# Mutating a nanobody against phosphoribosylformylglycinamidine synthase I

The target is phosphoribosylformylglycinamidine synthase I from Deltaproteobacteria.

Target sequence: MKSRWAVLKFPGSNGEGDALKALSAYPVKLVEHWHEDPIQVGDYELLILPGGFSYGDYLRAGAIAKHAPALKNLHEVISEGCHVMGICNGFQILLEARLIPGFLQVNSSLKFISDMVDCHLNHAVEPWIRKEDCGKRLKLPVAHRFGNYQVSRVDRSELVAALTYEVDLNSSVDQIAGVYRSIGRGSVFAMMPHPERAAFEALGANDGRLFFDNAFEFLSERGTS

Starting nanobody, numbered sequentially: EVQLVESGGGLVQPGGSLRLSCTASGMKSDRAIMGWYRQAPGNQRELAATIFSKDYIKYADSVKGRFTISRDKNTVYLQMNSLKPEDTAVYYCHLWEFPRGRPSVEYWGQGTQVTVSS

All structures and outcomes here are computed predictions, untested by experiment.

## CDR2 and the target loop around Pro27

Should Lys58Gln be made in the binder, predicted recognition of the target deteriorates sharply. Lys58 hydrogen-bonds to the backbone of target Ser24 and rests against target Pro27. The mutant cannot be placed reliably, so its contacts offer no explanation. Lys58 stays.

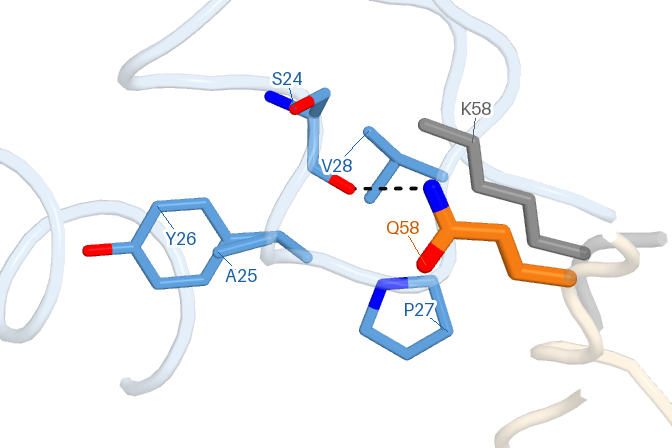
Lys58Gln beside target Ser24 to Val28, with the old side chain gray, the new one orange and target residues blue. Only one of the repeated predictions is pictured each time, with dashes for its possible hydrogen bonds; a bond that most other predictions lack is treated as absent in the text.

Ile57Asp versus the starting design: the predicted binding advantage goes to the mutant. Ile57 only grazes target Met1 and Pro27, whereas Asp57 forms a backbone-to-backbone hydrogen bond with that proline. Aspartate may therefore help indirectly, by settling the main chain. It is carried forward.

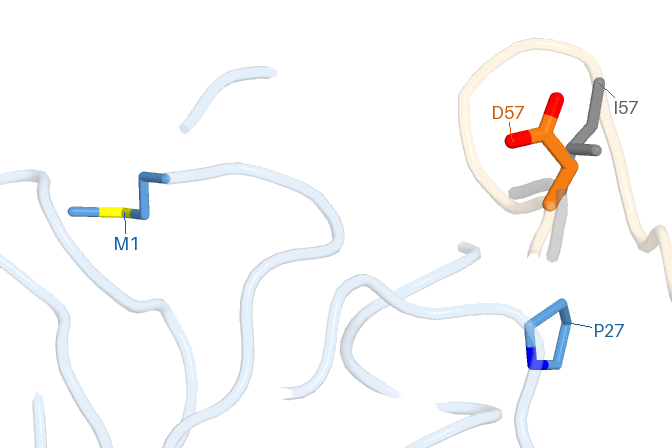
Ile57Asp with target Met1 and Pro27.

## Charged positions in CDR3 and CDR2

Consider Glu106Asp: it badly hurts predicted binding. Glu106 in CDR3 forms a salt bridge with target Arg209, close to the like charge of target Glu201. A shorter acid might reach the arginine less easily in this design, but the mutant's placement is too uncertain to tell. Glu106 stays.

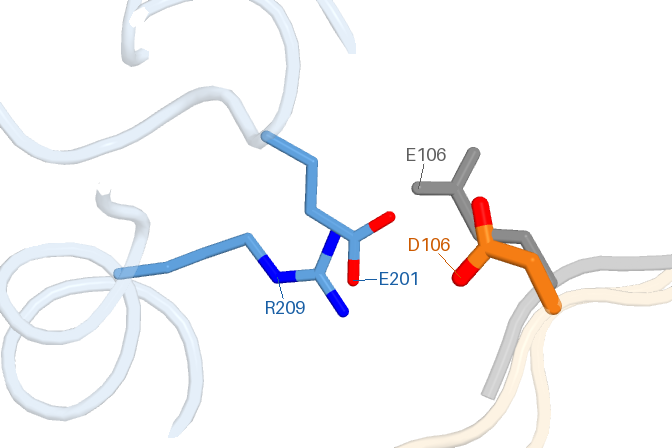
Glu106Asp with target Glu201 and Arg209.

For mutant Asp57Glu/Arg100His/Glu106Thr, predicted affinity is lower than for the best design so far. Glu57 preserves the backbone bond to target Pro27, but His100 and Thr106 give up salt bridges to target Glu221 and Arg209, respectively. Those losses plausibly outweigh relief from nearby like charges, though no single mutation can be blamed. None is kept.

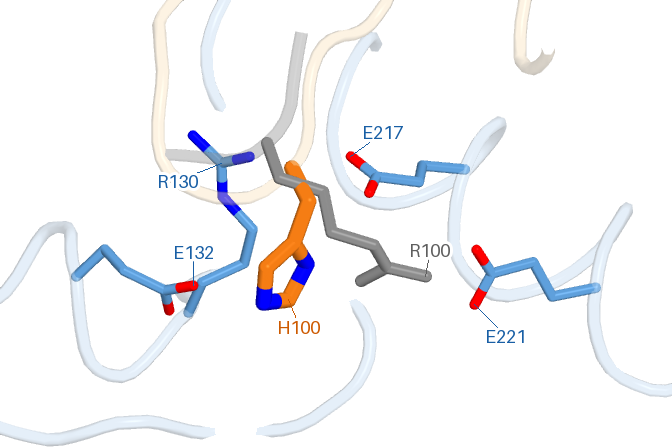
Arg100His with target Arg130, Glu132, Glu217 and Glu221.

Lys58Asn appears to impair modelled binding and is set aside. Asparagine still lies against target Pro27, but bonds to the target backbone at Val28 instead of Ser24. Binder Asp57 also loses its backbone bond, suggesting a disturbance along this stretch of CDR2.

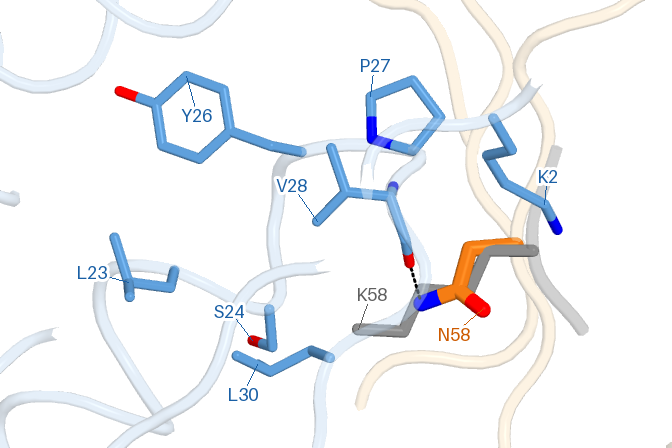
Lys58Asn near target Ser24, Pro27 and Val28.

## Nonpolar positions in CDR3 and CDR1

Should Trp96Met be made, predicted recognition improves greatly. Both side chains sit against target Ala25 and Tyr26, but with methionine, binder Ile33 and Phe98 also reach that tyrosine. The slimmer, flexible CDR3 residue may let its neighbours close in. Binder Asp57 meanwhile trades its backbone bond for a salt bridge with target Lys2. Met96 is carried forward.

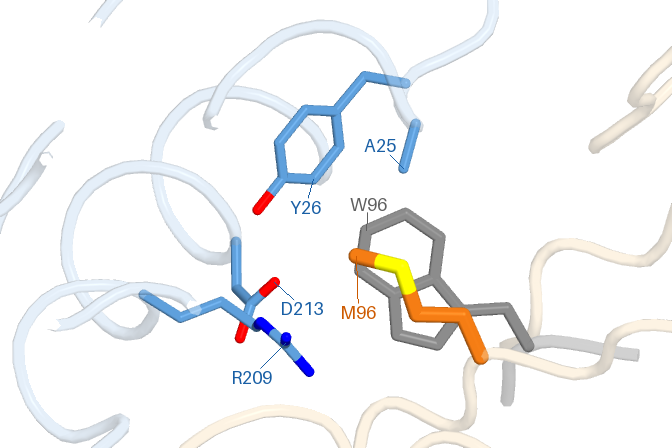
Trp96Met with target Ala25, Tyr26, Arg209 and Asp213.

Ile33Val/Asp57Asn/Pro103Lys versus the best design so far: roughly a tie in predicted binding. Val33 in CDR1 exchanges target Phe216 for Ala25, Asn57 loses the bridge to target Lys2, and Lys103 approaches the like charge of target Lys136. The binder shifts, and its Tyr37 picks up target Lys21 and Phe200, perhaps compensating. The set is not adopted.

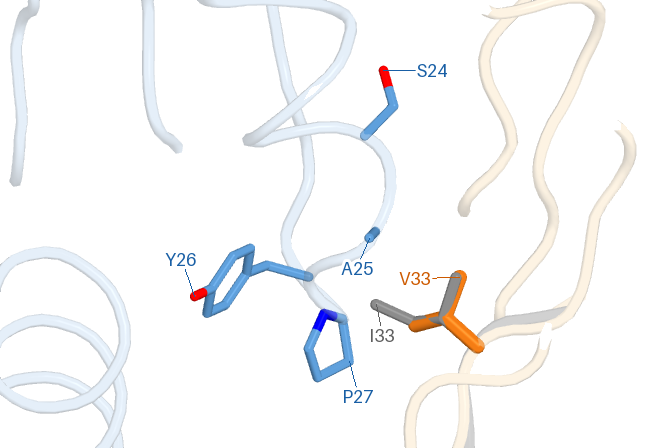
Ile33Val with target Ser24 to Pro27, the old binder overlaid on the new pose.

Consider Gly101Leu/Pro103Leu: it hurts predicted binding severely and is dropped. Leu101 keeps a backbone bond to target Lys136 and adds contact with target Glu132, while Leu103 exchanges target Asp207 for Leu210. Binder Phe98, however, leaves target Tyr26. Glycine, proline or both may support a CDR3 shape that matters more than extra greasy surface.

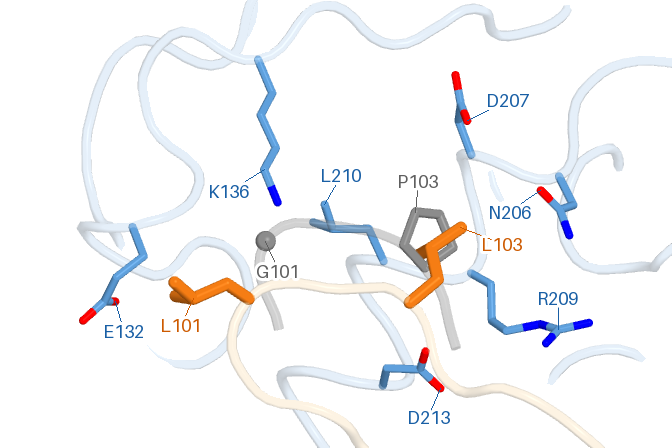
Gly101Leu and Pro103Leu near target Glu132, Lys136, Asn206, Asp207 and Leu210.

For mutant Val105Tyr, computed affinity is far lower than for the best design so far. Valine merely brushes target Glu201, and tyrosine does little more at target Arg209. Other CDR3 residues even gain contacts, so the contacts do not explain the drop. Val105 stays.

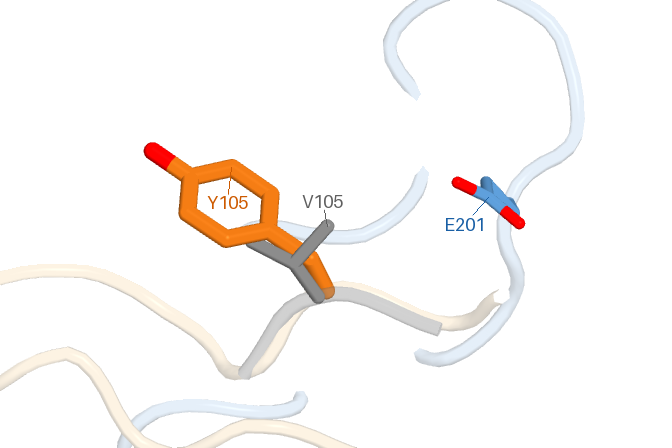
Val105Tyr with target Glu201.

## CDR2 and the target helix around Phe216

Lys28Ile/Phe52Trp appears to impair predicted binding greatly. Binder position 28, in CDR1, has no lasting target contact with either residue, and Trp52 meets target Phe216 as phenylalanine does. Elsewhere, binder Phe98 loses target Phe216 and binder Asp57 loses target Lys2. These losses may contribute, but cannot be assigned to either mutation. The pair is discarded.

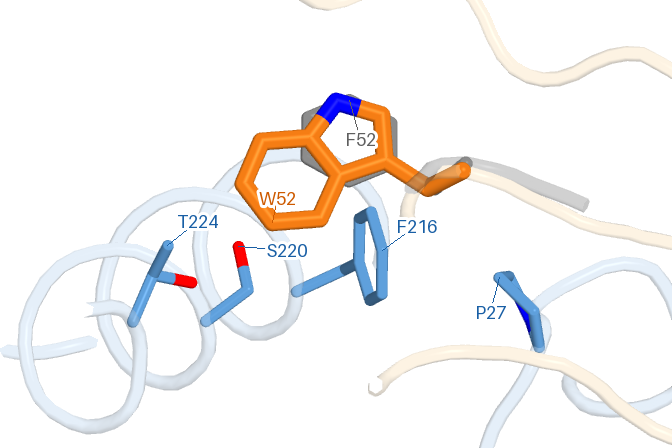
Phe52Trp with target Pro27, Phe216, Ser220 and Thr224.

Should Ser53Asn be made, predicted recognition continues essentially unaltered. Neither side chain engages the target steadily, which fits the indifference. The best design so far is unchanged.

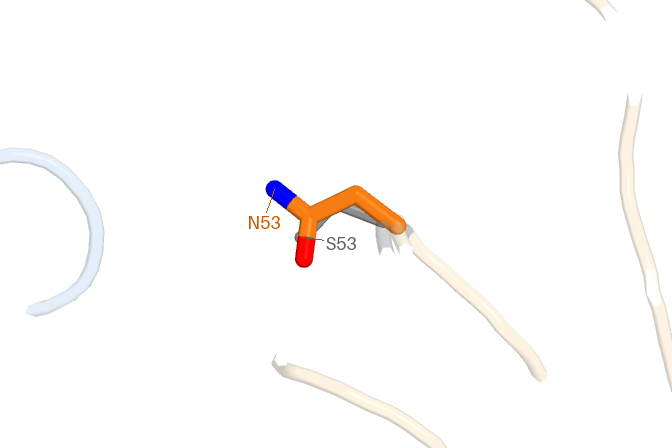
Ser53Asn, with no target residue near enough to draw.

Phe52Trp/Val105Ile versus the best design so far: the predicted advantage goes to the mutant, and both mutations are kept. Trp52 now lies across target Phe216 and Glu217 and hydrogen-bonds to target Ser220, as an indole can and a phenyl ring cannot. Ile105 makes no lasting contact. Tryptophan is the tempting explanation, but it fares poorly alongside Lys28Ile and is never tested alone.

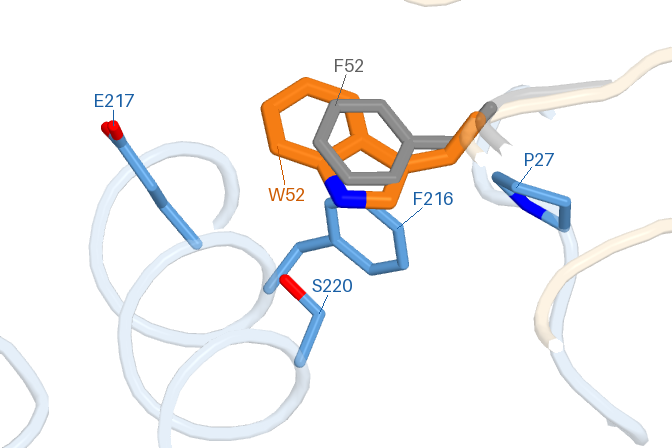
Phe52Trp with target Pro27, Phe216, Glu217 and Ser220.

## The end of CDR3 and target Arg209

Consider Asp57Ile/Glu106Asp: it hardly changes predicted binding and is not retained. Either residue at binder position 57 now only skims target Pro27. Asp106 maintains the salt bridge to target Arg209, which binder Met96 also comes to touch.

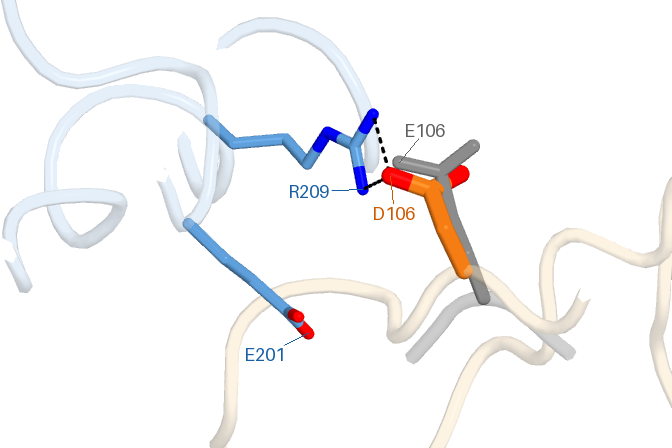
Glu106Asp in the double mutant, with target Glu201 and Arg209.

For Glu106Asp alone, expected affinity is similar to that of the best design so far, so Glu106 stays. The bridge to target Arg209 again survives. The same mutation is very damaging in the earlier design, so tolerance for the shorter acid evidently depends on the surrounding binder. Comparison with the double mutant also suggests that Asp57 now adds little.

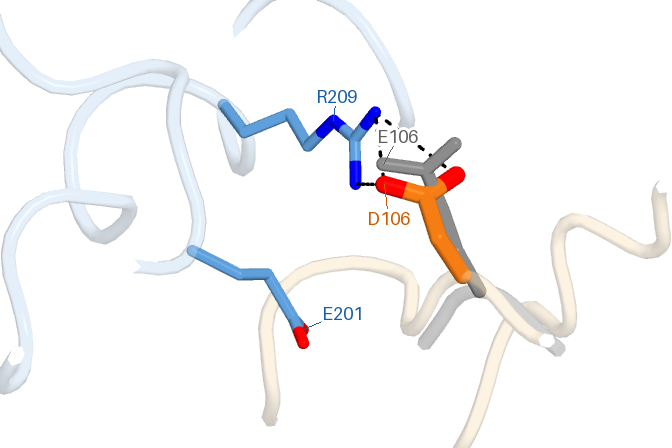
Glu106Asp alone, with target Glu201 and Arg209.

## The target surface around Ser220 and Pro27

Ser53Asn/Tyr56Gln/Pro99Leu appears to improve modelled binding, and all three are carried forward. Tyr56 in CDR2 leans on target Ser3, Phe216 and Ser220, whereas Gln56 hydrogen-bonds to target Ser220, a natural partner for an amide. Binder Thr50 gains a bond to the backbone of target Ala25. Asn53 and Leu99 have no steady target contacts but could act indirectly, so credit belongs to the set.

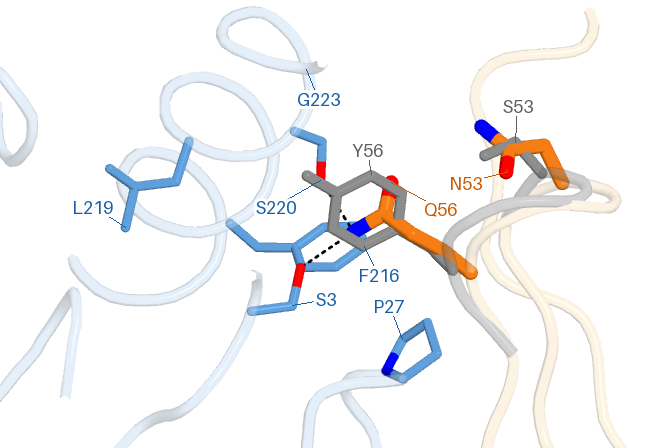
Tyr56Gln and Ser53Asn, with target Ser3, Pro27, Phe216 and Ser220.

Should Lys58Ser be made, predicted recognition remains about the same, and Lys58 stays. Serine retains contact with target Pro27 and bonds to the target backbone at Val28 in place of Ser24 and Tyr26. Asparagine makes a similar switch in the earlier design and fares worse, so the change of partner alone cannot explain both results.

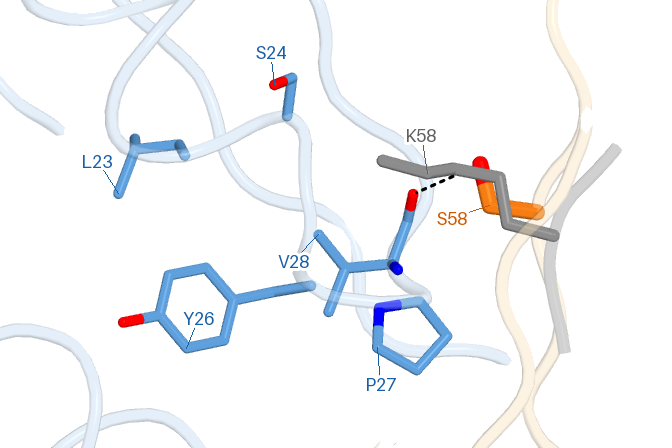
Lys58Ser near target Ser24, Tyr26, Pro27 and Val28.

Ile33Val/Ile51Asn/Arg100Ser versus the best design so far: the predicted advantage stays with the existing design. Val33 loses target Tyr26, and Asn51, like isoleucine, scarcely reaches target Pro27. Ser100 forfeits the salt bridge to target Glu217 and most of arginine's packing. Binder Thr50 and Lys58 also lose bonds to target Ala25 and Tyr26, respectively. Any of these losses could contribute.

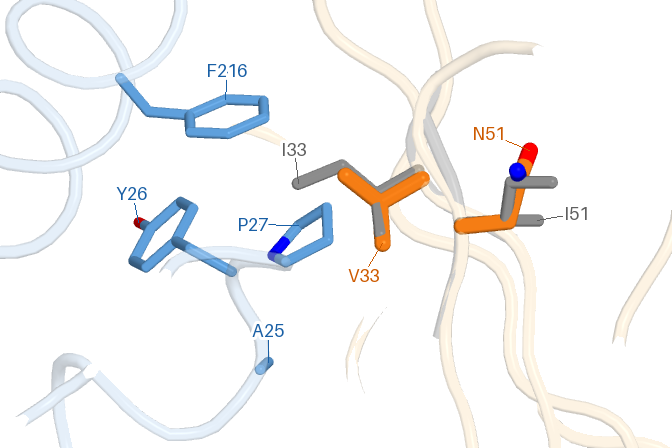
Ile33Val and Ile51Asn with target Ala25, Tyr26, Pro27 and Phe216.

## The whole interface

The best design overall carries Phe52Trp/Ser53Asn/Tyr56Gln/Ile57Asp/Trp96Met/Pro99Leu/Val105Ile. It is predicted to bind far better than the start, with a confidently modelled interface.

Final sequence: EVQLVESGGGLVQPGGSLRLSCTASGMKSDRAIMGWYRQAPGNQRELAATIWNKDQDKYADSVKGRFTISRDKNTVYLQMNSLKPEDTAVYYCHLMEFLRGRPSIEYWGQGTQVTVSS

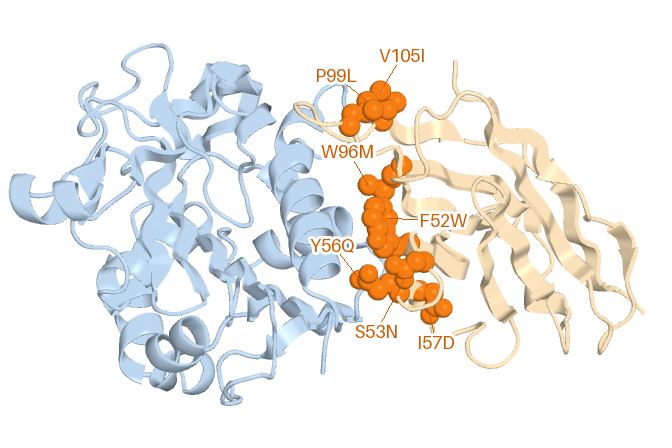
The final complex, with the target pale blue, the binder pale orange and side chains that differ from the start as orange spheres.

The predictions favor nonpolar cover over target Tyr26, Pro27 and Phe216, supplied by binder Ile33, Trp52, Met96 and Phe98. Larger is not always better: methionine in place of tryptophan at position 96 gives the clearest single gain. Beside this patch, they favor hydrogen-bonding side chains, with binder Thr50 and Lys58 meeting the target backbone from Ser24 to Tyr26, and binder Gln56 meeting target Ser220.

The favored designs also match the target's charges. Binder Arg31 and Arg100 pair with target Glu217, an acid at binder position 106 pairs with target Arg209, and binder Ser104 bonds to target Arg209 and Asp213.

In the binder, the predictions argue against glutamine or asparagine at 58 and tyrosine at 105. On evidence from combined mutations only, they also disfavor replacing Arg100, putting leucines at both 101 and 103, and pairing Ile28 with Trp52. Since Glu106Asp is costly in one design and neutral in another, each preference is worth rechecking as the binder changes.